A tyrosine, carried on a loop just after a proline, marked one end of the site on this target, a gamma-glutamylcyclotransferase from Sphingomonadaceae. A minibinder of 90 residues was changed stepwise against it, and each design was compared with the baseline, the best design up to that point. All structures and effects described here were predicted by computation and judged at the interface, not measured.

Target sequence: MERFFFYGTLQRGGGNWRALGIARRARFLGTDRVAGRLFDLGPYPAALLGPPGTIRGELFEAVDPGLIADLDALEGYDPRHPERSEYLRRRVTTRNGTACWAYHYRALPRHARAMPAGVWPAAR

Starting binder: MREEIERQLRELFEEVYSGGFSEEEQAELVGIVRQLFVALLPGVPESEIDRAVESGEKAFEFAKKHLSPIQMNIVILRVKRRIAQLAALQ

Structure prediction before any mutation:
């Protein structure tokens, strides 16, 4: 089954986690980290994956084979036309060694604010 | 739940197809609806989808017939996200 690393609104209790019914479609595996930089877009974050930086998030393992298509549709990723996609999906290995999918933004808006702690939502 | 999601989708499509968007903006939003129907419904011919997205009424009836409530929610979320992005550019 496919594994996913979520760092934004698809984390447990988030708006899109609820909207897509993630609780019944994937098993929560725990928290982890991936290399990358996190940016605040307001209602949701964006990520650029790869060194430098660290992003904290949550790992899930899909138990519903239809979940990946719904996630791709939600994020705006079309594997046949990545050049038209708003978010891209790529393979990453987490800090704890888990191979999984993560969504990342194609190009960062000029006014995105960096989140150097790598945690969404920002720590209180 | 299903009835509220259908109402939201109907209202959204009414806004997209007859709202105050420029021709270019409307074409982009309709393009997102089309792409979502294609992505979510691989067993439906693209020619049928093309006819469905010709008007808000046709698009809504097509979505009601073919999409689950979760899939309707995905359409709503994606289109609203783009509308918000377009408003931020004004």
């Amino acid at each position: 089954m496919e594994r996913f690393f979520f760092y934004g609104t698809l984390q447990r209790g988030g708006g899109n986690w609820r909207a897509l019914g993630i609780a019944r479609r994937a098993r929560f595996l725990g928290t982890d980290r991936v290399a990358g930089r996190l940016f605040d877009l307001g209602p949701y974050p964006a990520a650029l994956l790869g060194p430098p930086g660290t992003i904290r998030g949550e790992l899930f393992e899909a138990v519903d084979p239809g979940l990946i298509a719904d996630l791709d549709a939600l994020e705006g990723y079309d594997p046949r036309h990545p050049e038209r996609s708003e978010y891209l999906r790529r393979r990453v290995t987490t800090r704890n060694g888990t191979a999984c999918w993560a969504y990342h933004y194609r190009a960062l808006p000029r006014h995105a604010r960096a989140m150097p702690a790598g945690v969404w939502p920002a720590a209180r | 739940m299903r009835e509220e999601i259908e109402r939201q989708l109907r209202e959204l499509f009414e806004e997209v197809y007859s709202g105050g968007f420029s021709e270019e903006e409307q074409a982009e939003l309709v393009g997102i609806v089309r792409q979502l129907f294609v992505a979510l419904l691989p067993g439906v011919p693209e020619s049928e989808i093309d006819r469905a997205v010709e008007s808000g009424e046709k698009a809504f009836e097509f979505a009601k017939k073919h999409l689950s409530p979760i899939q309707m929610n995905i359409v709503i979320l994606r289109v609203k996200r783009r509308i918000a992005q377009l408003a931020a550019l004004q």

Besides that tyrosine, Tyr44, the target offered a helical surface including Leu20, Asp70, Ala73, Leu74 and Glu75, and a loop bearing Glu86. The starting binder met the site mainly with its fifth helix, while Leu36 and Leu40 of its second helix rested on the target's Ala73.

The first design, Ile74Asn, changed a fifth-helix residue that lay against the target's Asp70, Ala73 and Leu74. The predicted effect was strongly negative, and the binder could no longer be placed with confidence. A polar amide was probably a poor substitute for a branched hydrocarbon on this largely nonpolar patch.

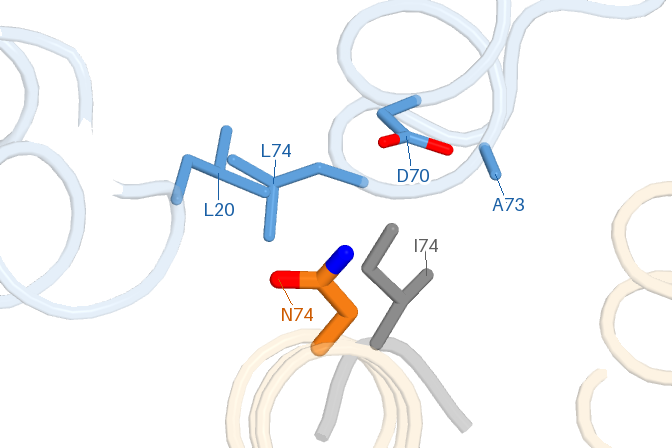
Ile74Asn near the target's Leu20, Asp70, Ala73 and Leu74, with the old side chain gray, the new one orange and target residues blue. Here and below, any dashes link polar atoms that lie close in one sampled model; the text follows the consensus of the predictions, so the two can differ.

Arg78Lys altered the next turn of that helix, where the arginine hydrogen-bonded to the backbone of the target's Ala73 and leaned on its Leu74. The modelled interface deteriorated sharply, leaving no reliable pose. Lysine kept the charge, which suggested that arginine's reach and its flat, hydrogen-bonding guanidinium group mattered too.

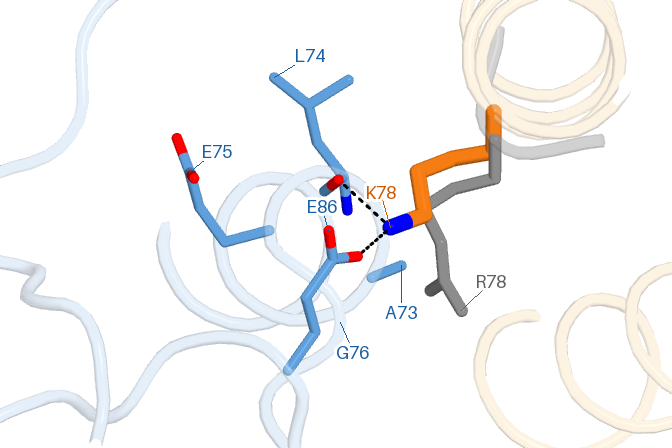
Arg78Lys beside the target's Ala73, Leu74, Glu75, Gly76 and Glu86.

Arg81Tyr replaced a fifth-helix residue that touched the target's Tyr44, hydrogen-bonded to the backbone of its Leu74 and Glu75, and formed a salt bridge with its Glu86. The predicted effect was large and negative. No trustworthy arrangement emerged, presumably because a neutral ring could not serve backbone carbonyls and a carboxylate together.

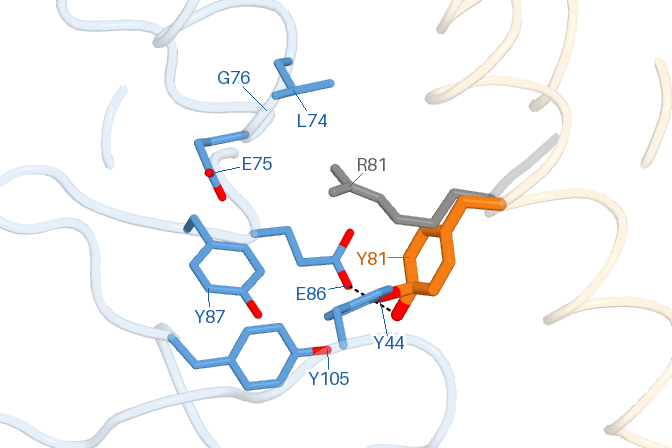
Arg81Tyr among target residues including Tyr44, Leu74, Glu75 and Glu86.

Arg81Gly removed the same side chain, with its links to the target's Tyr44, Leu74, Glu75 and Glu86. The modelled interface deteriorated severely, and the pose was again uncertain. With no bulky replacement to blame, the loss of arginine's interactions was the likely cause, though glycine may also have loosened the helix.

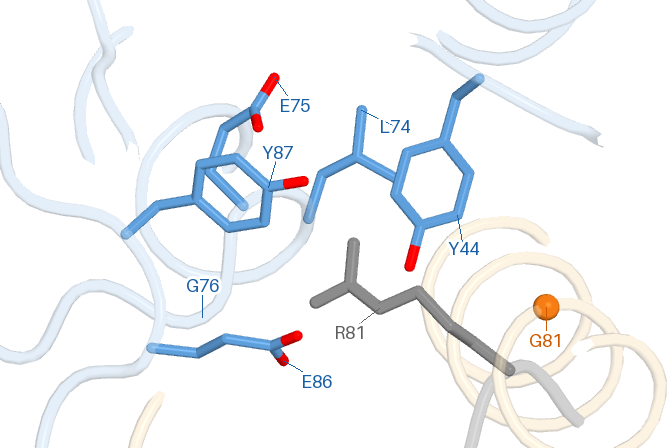
Arg81Gly with the target's Tyr44, Leu74, Glu75, Gly76, Glu86 and Tyr87.

On the binder's second helix, Leu36Met changed one of the leucines resting on the target's Ala73. The predicted effect was negative. Methionine only grazed Ala73, and the binder's Arg78 lost its packing against the target's Leu74. The longer side chain may have disturbed the fit of its neighbours.

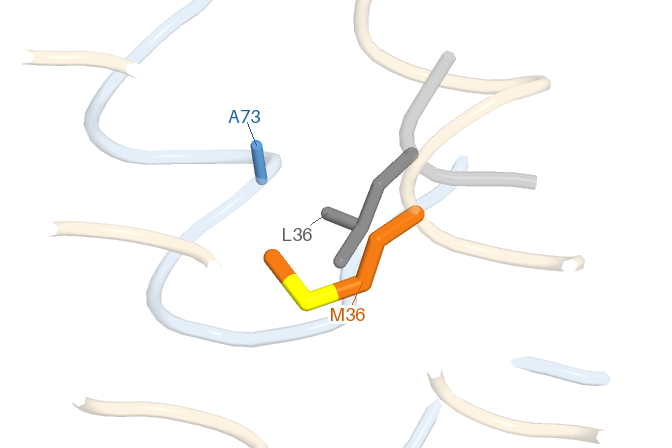
Leu36Met next to the target's Ala73.

Gln85Leu, further along the fifth helix, replaced a glutamine that hydrogen-bonded to the target's Tyr44 and Glu86. The modelled interface improved, and this design became the baseline. Leucine packed against Tyr44, and contacts appeared elsewhere: the binder's Asn73 met the target's Ala19, its Leu77 met the target's Asn16, and its Arg81 gained a salt bridge to the target's Glu75. Covering the ring with a nonpolar group apparently outweighed the lost hydrogen bonds and may have seated the whole helix better.

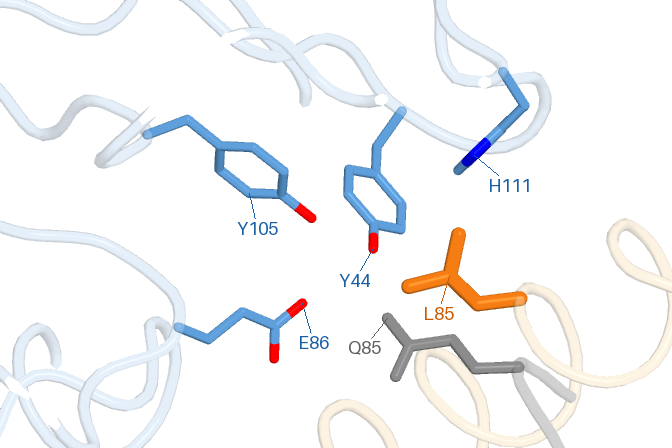
Gln85Leu near the target's Tyr44, Glu86, Tyr105 and His111.

Ile74Glu changed the isoleucine that now touched the target's Leu20 as well as its Asp70, Ala73 and Leu74. The predicted effect was heavily negative, with no dependable placement of the binder. A carboxylate would have been costly to bury among leucines and was probably repelled by Asp70.

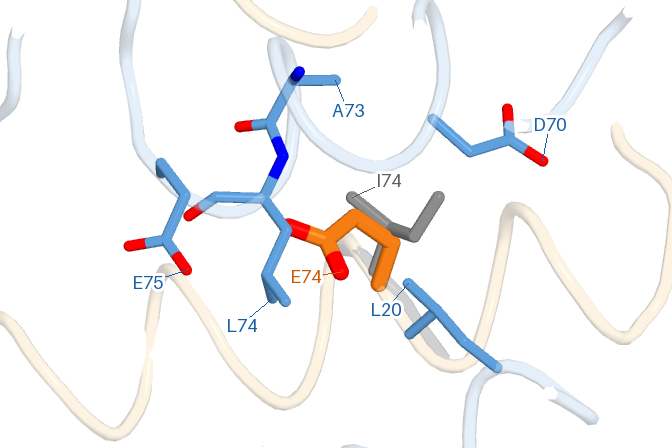
Ile74Glu laid onto the earlier design's pose, with the target's Leu20, Asp70, Ala73, Leu74 and Glu75.

With Arg78Met, the binder gave up the arginine that bonded to the backbone of the target's Ala73 and lay on its Leu74. A steep deterioration of the modelled interface followed, and no pose was convincing. Methionine offered a long chain but no hydrogen-bond donor. Taken with the lysine result, this implied that neither packing nor charge was enough alone.

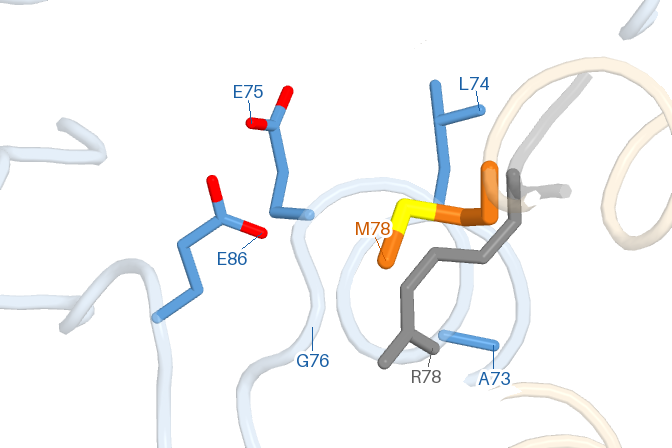
Arg78Met beside the target's Ala73, Leu74, Glu75, Gly76 and Glu86.

Leu40Asp/Arg78Trp changed both helices at once. The binder's Leu40 had rested on the target's Ala73, while its Arg78 had engaged that residue's backbone and the neighbouring Leu74. The predicted effect was strongly negative, and the docking became uncertain. Either an acid on a nonpolar contact or the loss of the guanidinium could have been responsible, so the design did not establish what position 40 tolerated.

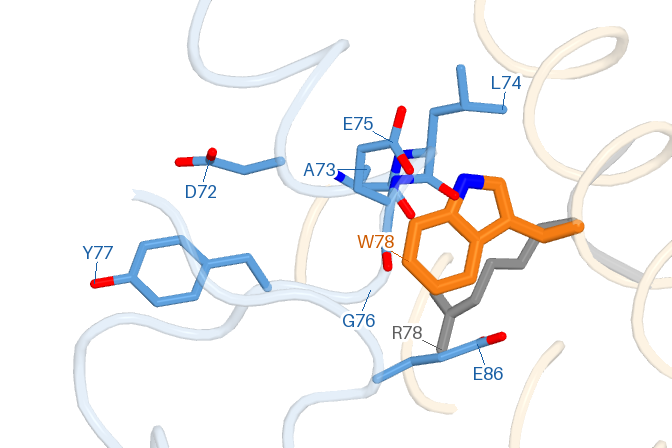
Arg78Trp laid onto the earlier design's pose, near target residues including Ala73, Leu74, Gly76 and Glu86.

Ile74Tyr put an aromatic residue in place of the binder's contact with the target's Leu20, Asp70, Ala73 and Leu74. The modelled interface deteriorated greatly and yielded no credible pose. The ring was probably too large for the space. Together with asparagine and glutamate, it pointed to a need for a side chain both compact and nonpolar.

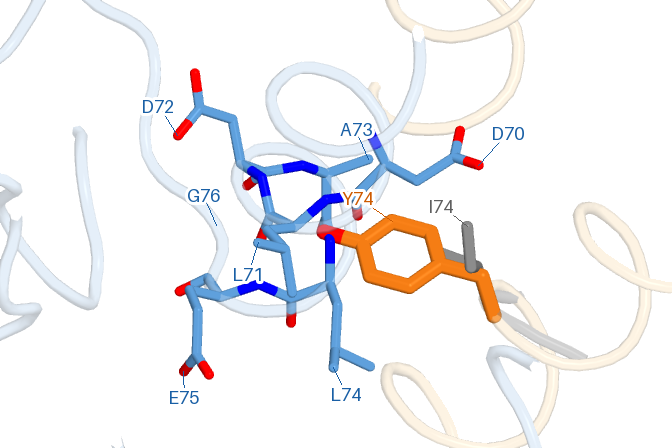
Ile74Tyr laid onto the earlier design's pose, against the target's stretch from Asp70 to Gly76.

Leu36Tyr/Leu85Phe exchanged the binder leucines that lay on the target's Ala73 and Tyr44, respectively. The predicted effect was markedly negative, and the complex could not be modelled confidently. One or both rings may have crowded the interface, but their contributions could not be separated.

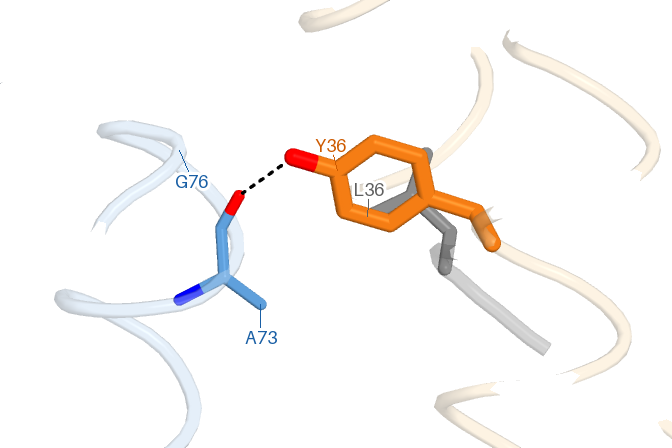
Leu36Tyr near the target's Ala73 and Gly76.

Leu77Asn/Leu89Ala changed two fifth-helix leucines, the first touching the target's Asn16 and Leu74 and the second its His111. The predicted effect was positive, and both changes were carried into the baseline. The new Asn77 packed against the target's Asn16 and hydrogen-bonded to it, while the binder's Ala89 made no lasting contact. Pairing amide with amide was a plausible source of the gain, although trimming position 89 may also have helped.

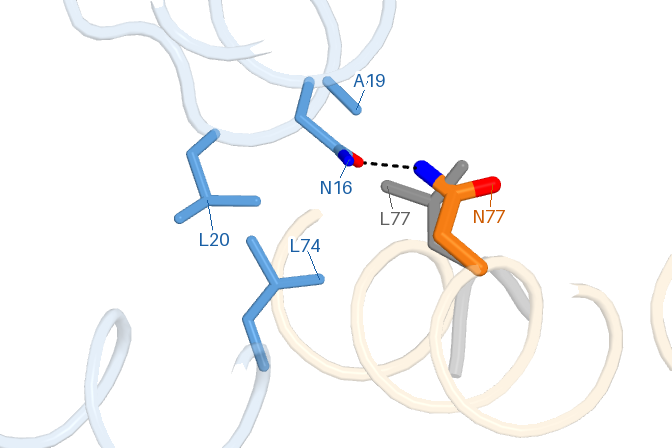
Leu77Asn with the target's Asn16, Ala19, Leu20 and Leu74.

Arg82Asp reversed the charge of a fifth-helix residue that only brushed the target's Glu86 and Tyr105. The modelled interface deteriorated sharply. The aspartate held no stable contact, the binder's Ile70 and Arg78 came away from the target's Leu20 and Gly76, respectively, and its Arg81 lost the salt bridge to Glu86. A negative charge near that glutamate probably pushed the helix out of position, despite how little the arginine had touched.

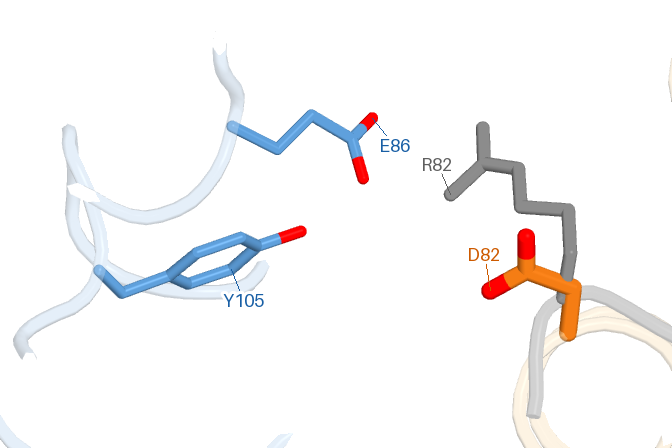
Arg82Asp near the target's Glu86 and Tyr105.

Leu36Val shortened the second-helix side chain that rested on the target's Ala73. The predicted effect was essentially neutral, and the baseline was kept. Valine had no persistent contact with the target, and the binder's Arg78 no longer packed on the target's Gly76. The contact from position 36 thus seemed dispensable, and methionine's cost more likely came from its length or shape.

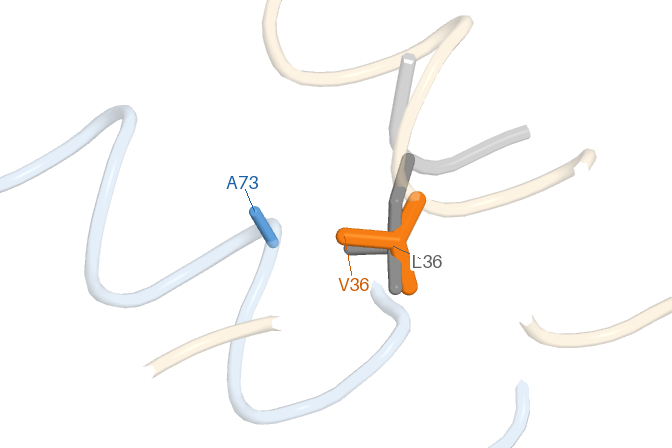
Leu36Val next to the target's Ala73.

Gln35Arg/Asn73Ala paired a second-helix position that had no regular target contact with a fifth-helix asparagine that packed on the target's Ala19 and hydrogen-bonded to its backbone. The modelled interface deteriorated. The binder's Arg35 found no partner, and its new alanine scarcely reached Ala19. The lost hydrogen bond was the simpler explanation, but an effect of the added charge could not be excluded.

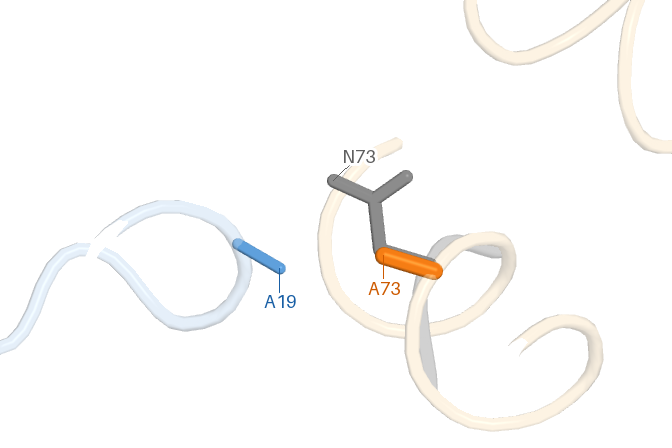
Asn73Ala on the binder beside the target's Ala19.

Met1Asp changed the binder's first residue, which sat in a loop and had no consistent contact with the target. The predicted effect was positive, and the change joined the baseline. The aspartate stayed clear of the target too, so the contacts did not explain the gain.

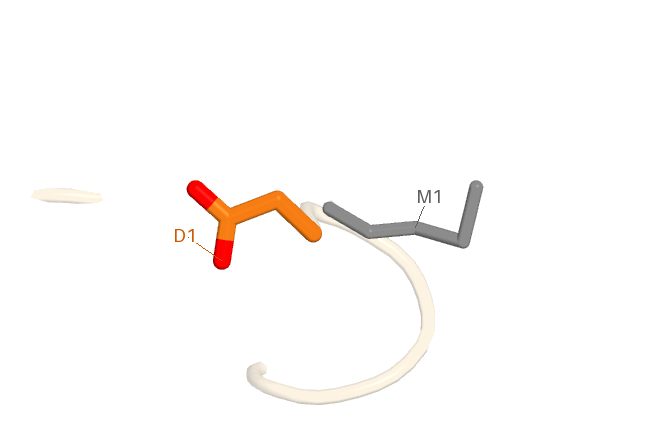
Met1Asp, with no target residue close enough to be drawn.

Arg81Trp/Ala84Ile altered neighbouring turns of the fifth helix. The arginine had packed on the target's Tyr44, Glu75 and Tyr87, bonded to the backbone of its Leu74 and Glu75, and formed salt bridges with its Glu75 and Glu86, while the alanine had touched its Pro43. The predicted effect was strongly negative. Tryptophan lay against Pro43 and Tyr44 without any of those polar links, isoleucine still touched Pro43, and the binder's Ala88 lost contact with the target's His111. The other changes at position 81 made the missing arginine the likely cause, though isoleucine was not tested alone.

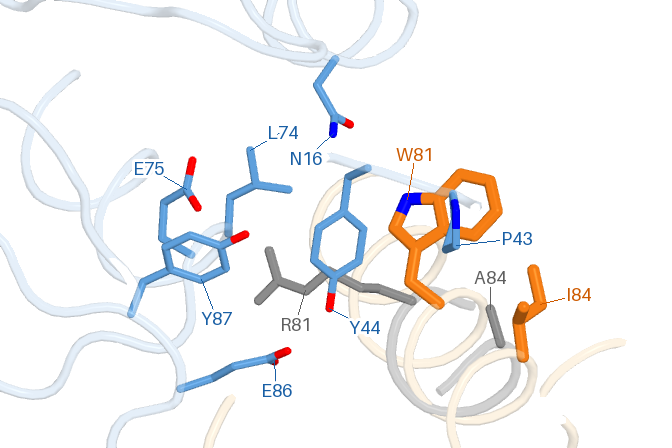
Arg81Trp/Ala84Ile among target residues including Pro43, Tyr44, Glu75, Glu86 and Tyr87.

The best design overall carried Met1Asp/Leu77Asn/Gln85Leu/Leu89Ala. Its modelled interface was greatly improved over the start and was predicted with confidence.

Final binder: DREEIERQLRELFEEVYSGGFSEEEQAELVGIVRQLFVALLPGVPESEIDRAVESGEKAFEFAKKHLSPIQMNIVINRVKRRIALLAAAQ

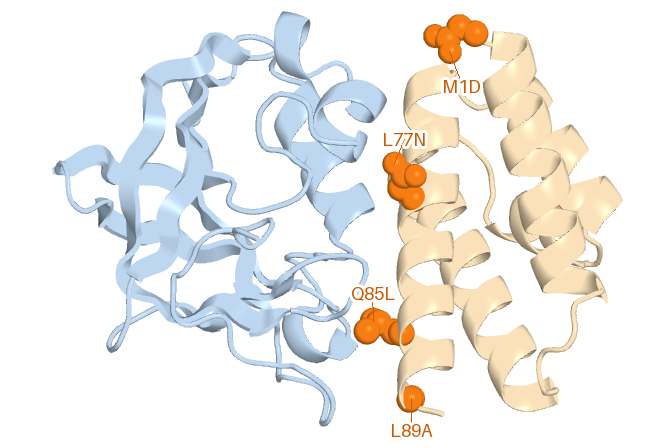
The whole final complex, with the target pale blue, the binder pale orange and side chains that differ from the start as orange spheres.

The predictions favored an interface carried by the binder's Ile74, Arg78 and Arg81. Position 74 called for a compact nonpolar side chain against the target's Leu20, Ala73 and Leu74. Positions 78 and 81 called for arginine, which in the final model bonded to the target's backbone from Ala73 to Glu75 and paired with Glu86, with Arg81 also reaching the Glu75 carboxylate. Leucine was preferred over glutamine at binder position 85, on the target's Tyr44. With less certainty, since the changes came in pairs, the predictions favored asparagines at binder positions 73 and 77, facing the target's Ala19 backbone and Asn16.

Around this core, the binder's Leu36, Leu40 and Ile70 supplied nonpolar contacts, with valine also tolerated at 36, and its Ala84 and Ala88 lay on the target's Pro43 and His111. The predictions argued against polar, charged or aromatic replacements at binder position 74, longer side chains at 36, an acid at 82 near the target's Glu86, and giving up either Arg78 or Arg81, even for lysine in the case of Arg78.